# Variants of a helical minibinder against a Moorena TerB family protein

The starting design was a 68-residue minibinder that sat with its first and third helices against a TerB family tellurite resistance protein from Moorena. All structures were computed rather than measured, so every effect on binding is a prediction.

Target sequence: MNTNKTLLAFLLALSDLDTPLSKAENKMLAEIGDQLDAQPLAWERYTKPKLLEMIAANPKLNQRYQSYYKQLDTTVDIPPDYIPTEAEIQPVNTPSRTSIMRGHKPKSSPTSYDQQINNIVIVVSRTEQPEAAVKQLPLEKLKQFLGTSKK

Starting design: SDEERKADELIRFNWKLYKEFKASKRTKKLAKKYIRMIRKKFKELGVSEKDEIFIKGRNAILKALAKQ

The binder covered a mostly helical stretch of the target from Glu31 to Tyr46. Helix 1 ran from the target's Arg45 and Tyr46 to its acidic Glu31 and Asp34, while helix 3 rested on its nonpolar Ala38, Pro40 and Leu41. Each variant was made from the baseline, the best design up to that point, and compared with it.

## Contacts along helices 1 and 3

K22R changed the helix 1 lysine that formed a salt bridge with target Asp34. It was flagged as probably far looser than the baseline, and no reliable pose emerged. Since the charge was conserved, arginine's larger head group may have fitted poorly.

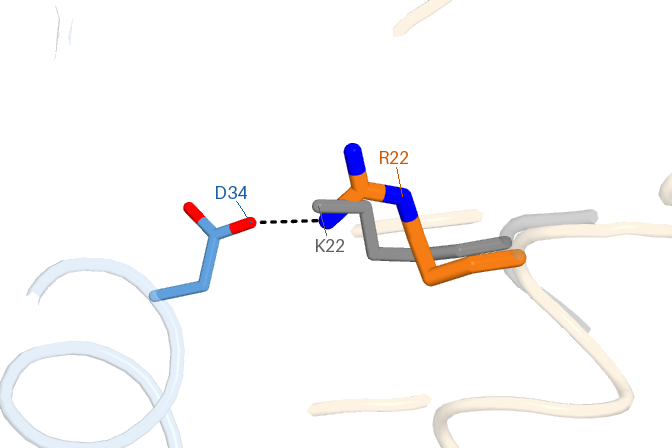
K22R beside target Asp34, with the old side chain in gray, the new one in orange and the target in blue. Only one of the repeated predictions is pictured each time, with dashes for its possible hydrogen bonds; the text goes by what most predictions agree on, which may be fewer bonds.

D8E/I53V/A60L altered binder Asp8, which paired with target Arg45 and hydrogen-bonded to Tyr46; Ile53, which grazed target Leu41; and Ala60, which lay against target Ala38. The variant probably bound much less strongly, and its placement was uncertain. Crowding at position 60 or an overlong acid at 8 was plausible, but neither was isolated.

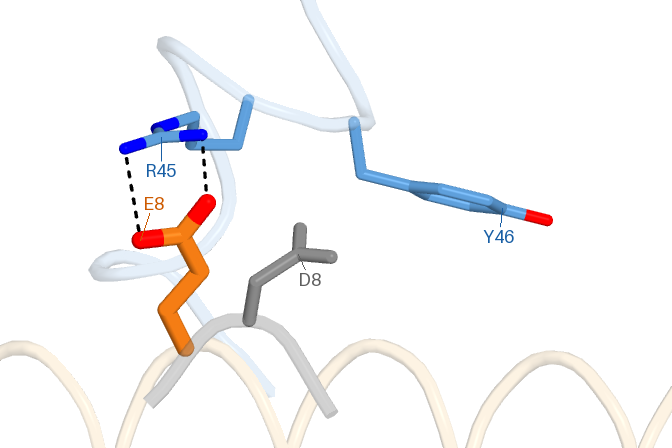
D8E with target Arg45 and Tyr46.

E52R reversed the charge of a helix 3 residue lying against target Leu41. The predicted outcome was a gain of affinity, and this became the baseline. Arg52 kept the leucine contact, and binder Asp8 now also leaned on target Tyr46. No new salt bridge appeared, so the contacts explained little of the gain.

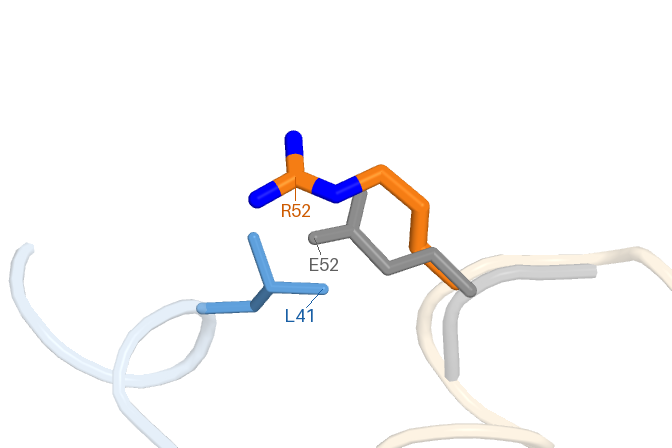
E52R with target Leu41.

W15T replaced the helix 1 tryptophan that spanned target Glu31, Asp34, Gln35 and Gln39. Against the baseline, modelled binding was far worse, with no dependable pose. Threonine was presumably too small to cover the same surface.

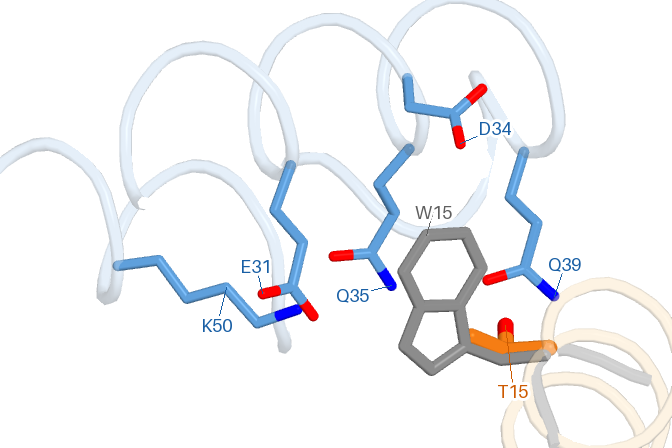
W15T among target Glu31, Asp34, Gln35 and Gln39.

R12K exchanged the binder arginine that lay against target Tyr46 and hydrogen-bonded to it. The prediction flagged it as much looser, and the complex was poorly defined. Tyrosine may have suited the flat guanidinium group, which can both stack and donate hydrogen bonds, better than a simple amine.

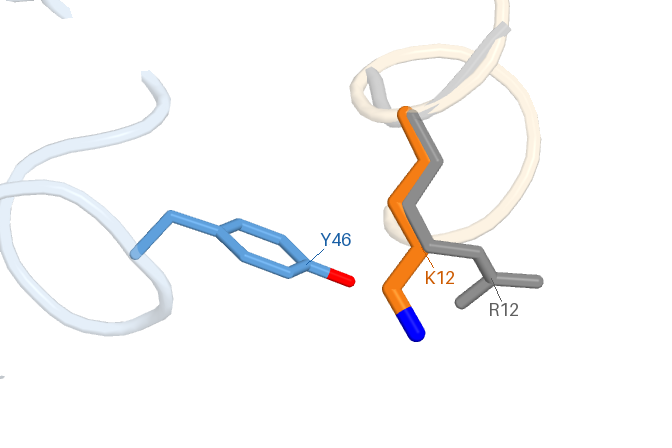
R12K with target Tyr46.

L17A/Y34K/R52E changed binder Leu17 and Tyr34, neither in steady contact with the target, and restored glutamate beside target Leu41. This variant probably bound far less strongly and could not be placed reliably. Glu52 had supported a pose in the starting design, so the other substitutions may have contributed by unsettling the binder's fold.

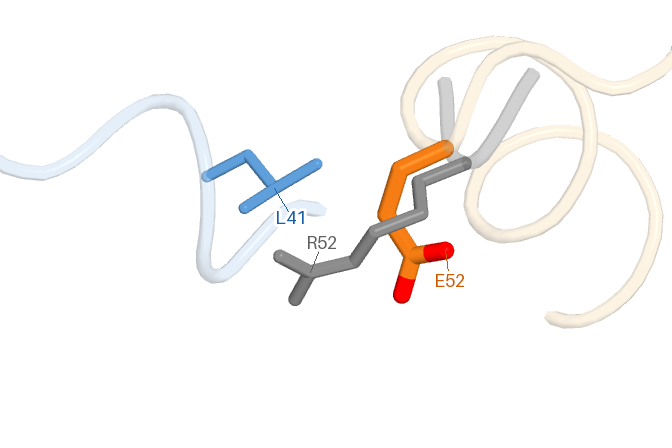
R52E with target Leu41.

## Around the target's Gln39 to Leu41 segment

K56E put an acid in place of the helix 3 lysine that touched target Pro40. A large gain of affinity was predicted, and the substitution joined E52R in the baseline. Glu56 nestled against target Gln39, Pro40 and Leu41 and hydrogen-bonded to the Leu41 backbone. Backbone NH groups at the start of a helix often lack partners, which likely favored a carboxylate here.

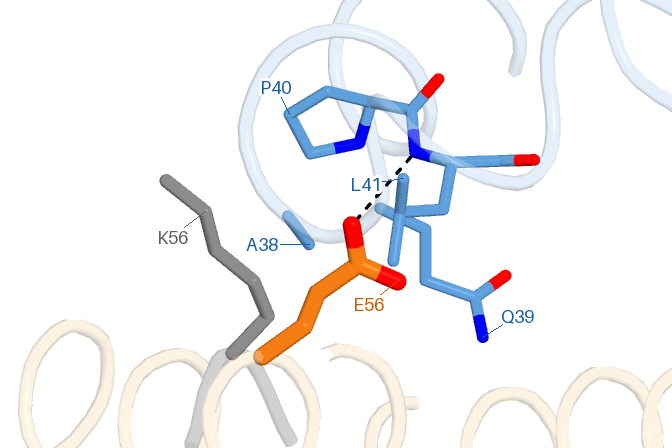
K56E with target Ala38, Gln39, Pro40 and Leu41.

D8L/K19I/E56D shortened that glutamate and replaced binder Asp8 and Lys19, then salt-bridged to target Arg45 and Glu31 respectively. Computed binding was far worse than the baseline's, with no trustworthy pose. Lost charge pairs or aspartate's shorter reach toward the backbone could each have been responsible.

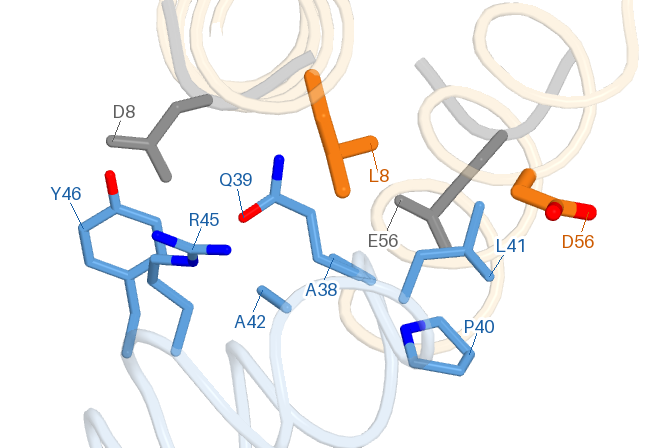
E56D and D8L with target Gln39, Pro40, Leu41, Arg45 and Tyr46.

## Helix 2

R39K changed a binder arginine that made no lasting contact with the target. It was flagged as probably looser than the baseline. Lys39 made no lasting contact either, leaving the loss unexplained by the interface.

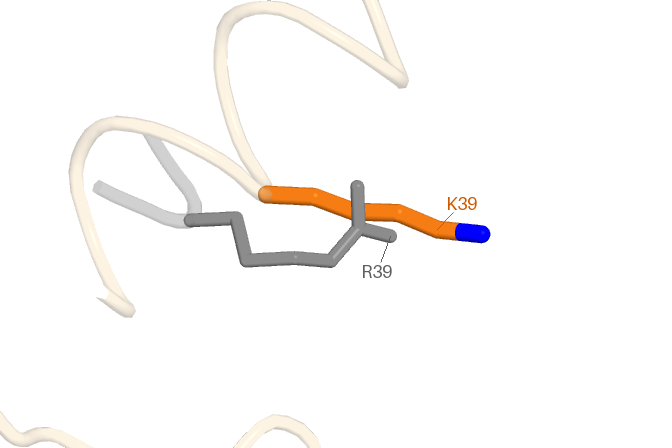
R39K, with no target residue near enough to be drawn.

## The central face and the end of helix 3

I11L/K63M/K67R involved both contact helices. Binder Ile11 touched target Ala42 and Tyr46 and made a backbone hydrogen bond with Gln39, while both lysines formed salt bridges with target Asp37. The predicted outcome was a gain of affinity, and all three substitutions were carried forward.

Leu11 kept the old contacts and also fitted against target Gln39 and Leu41, although binder Trp15 lost touch with Gln39. Met63 traded polar bonds for packing against target Asp37 and Ala38. Arg67 kept the salt bridge and reached target Arg102, despite like charges there and at Arg126. Fuller packing may have helped, but no single substitution could be credited.

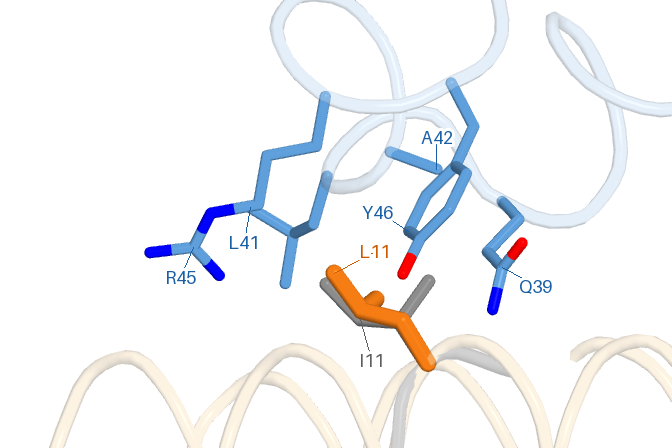
I11L with target Gln39, Leu41, Ala42 and Tyr46.

Y18L removed the binder tyrosine that hydrogen-bonded to target Asp34 and covered both it and Ala38. Relative to the new baseline, predicted binding was far worse, and no clear pose was found. Leucine offered neither the hydroxyl nor the ring, and either may have mattered.

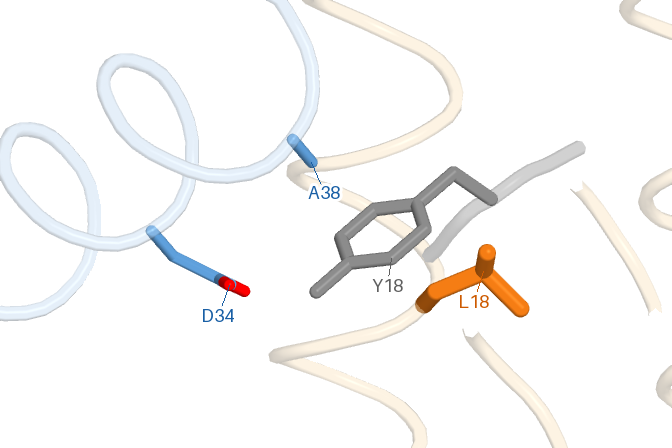
Y18L with target Asp34 and Ala38.

N14D/Y18K/R52K changed the same tyrosine, along with binder Asn14, which brushed target Gln39, and Arg52, which rested on target Leu41. It was flagged as probably much looser, with its placement unresolved. Losing the tyrosine might have sufficed, as with Y18L, though the other substitutions were not tested separately.

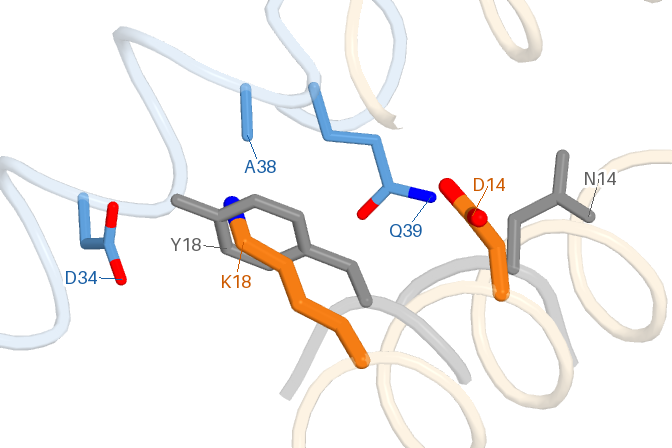
Y18K and N14D with target Asp34, Ala38 and Gln39.

R67W replaced the binder arginine that paired with target Asp37 and touched Arg102. The variant probably bound far less strongly and gave no reliable pose. Both lysine and arginine had bridged to Asp37, suggesting that this attraction outweighed repulsion from the nearby target arginines. Tryptophan's bulk may also have interfered.

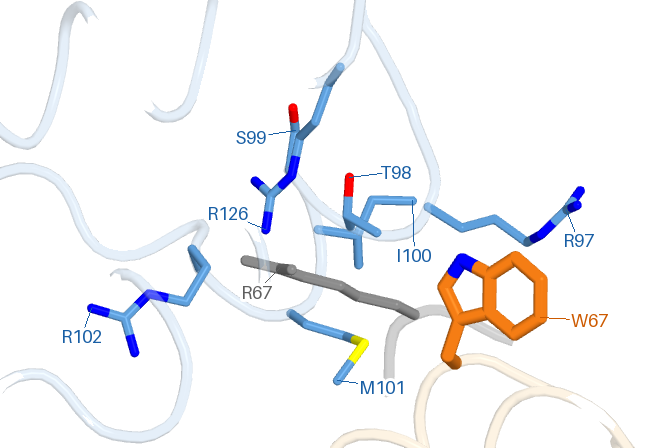
R67W with target Arg97 through Arg102, and Arg126.

L11S/E56L/M63H altered binder Leu11, seated among target Gln39, Leu41, Ala42 and Tyr46; Glu56, bonded to the target backbone; and Met63, lying over target Asp37 and Ala38. A large loss of affinity was predicted, without a well-defined complex. Serine likely gave up nonpolar packing, and a leucine side chain could not accept the hydrogen bond, but their shares were unknown.

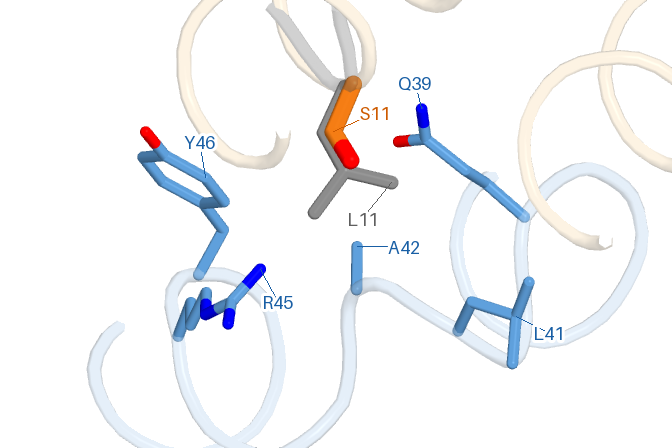
L11S with target Gln39, Leu41, Ala42 and Tyr46.

M63D changed only the binder methionine over target Asp37 and Ala38. Modelled binding was about equivalent to that of the baseline, which kept Met63. Asp63 made no persistent target contact, so the methionine's packing seemed to contribute little.

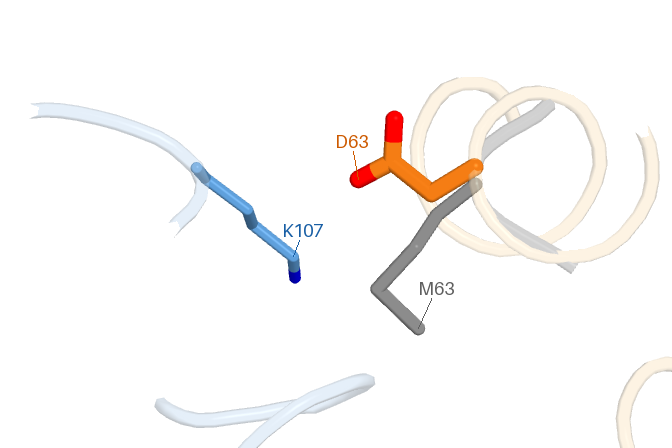
M63D with target Lys107.

## The middle of helix 1 and the start of helix 3

D8Y/R12K/A60L changed the binder's partners for target Arg45, Tyr46 and Ala38 respectively. It was flagged as probably far looser, and its position on the target was uncertain. R12K alone had been enough for a large predicted loss earlier, so this said little about Tyr8 or Leu60.

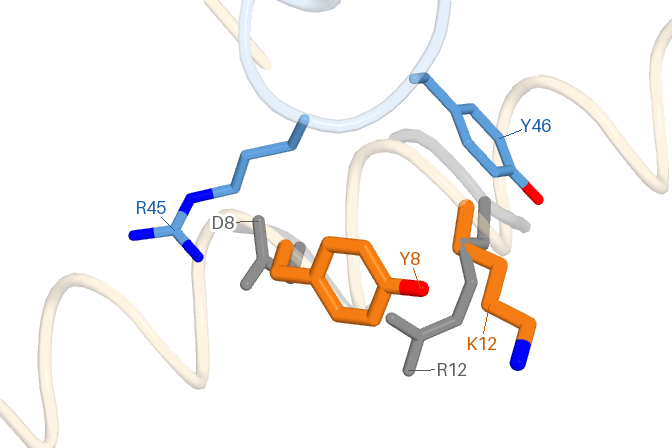
D8Y and R12K with target Arg45 and Tyr46.

W15K replaced the binder tryptophan, which now covered target Glu31, Asp34 and Gln35. The variant probably bound much less strongly. The binder shifted, and Lys15 touched target Gln35 and Tyr46 without pairing with either acid. Binder Leu11 lost its packing against target Gln39 and Tyr46, and binder Arg12 lost its hydrogen bond to that tyrosine. The broad ring had apparently helped hold helix 1 in place.

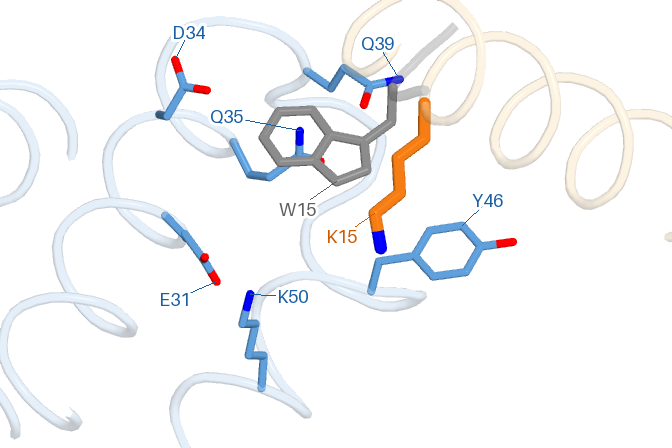
W15K with target Glu31, Asp34, Gln35 and Tyr46.

I53T put a polar residue where the binder's isoleucine skimmed target Leu41. Essentially no change in affinity was predicted, and the baseline kept Ile53. Thr53 touched the leucine just as lightly, consistent with a peripheral position.

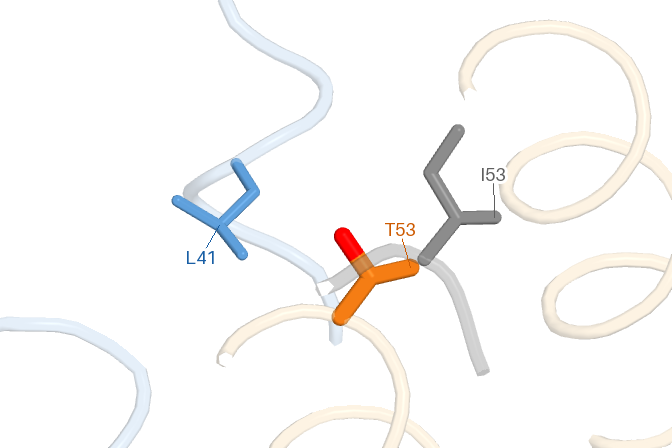
I53T with target Leu41.

W15H put a smaller ring in place of the binder tryptophan over target Glu31, Asp34 and Gln35. Against the baseline, computed binding was far worse. His15 hydrogen-bonded to target Gln35 and Gln39 and touched Tyr46. Binder Asn14 and Tyr18 gained contacts with Gln39, and Arg67 paired with target Asp34, but binder Leu11 lost its hold on target Gln39 and Ala42. The new contacts apparently could not repay the lost packing.

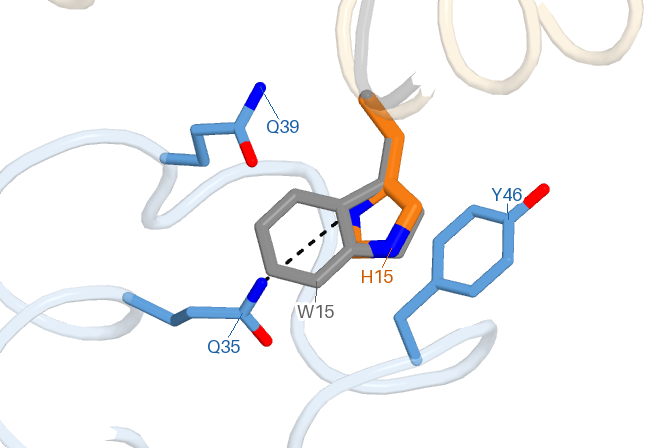
W15H with target Gln35, Gln39 and Tyr46.

## The whole interface

The best design carried I11L/E52R/K56E/K63M/K67R. It was predicted to bind far better than the start, with a confidently modelled interface.

Final design: SDEERKADELLRFNWKLYKEFKASKRTKKLAKKYIRMIRKKFKELGVSEKDRIFIEGRNAILMALARQ

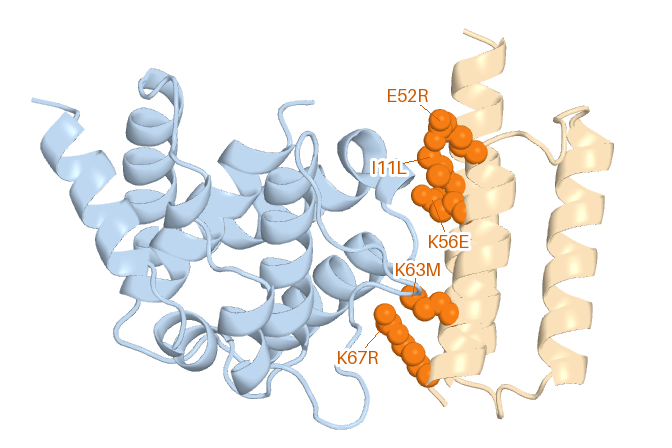
The final complex, with the target in pale blue, the binder in pale orange and side chains that differ from the start as orange spheres.

On binder helix 1, the predictions favored a broad tryptophan at 15 over target Glu31, Asp34 and Gln35, tyrosine at 18 and lysine at 22 engaging Asp34, and arginine at 12 against Tyr46. Leucine at 11 and an aspartate at 8 facing target Arg45 completed that face, though neither was tested alone.

On helix 3, they favored glutamate at 56 to meet the target's Leu41 backbone, arginine over glutamate at 52, and a positive side chain at 67 near target Asp37. Positions 53 and 63 each tolerated a polar replacement, while leucine at 60 appeared only in unfavorable combinations. The predictions argued against shrinking the aromatics at 15 and 18, and against treating lysine and arginine as interchangeable at 12, 22 or even 39, away from the interface.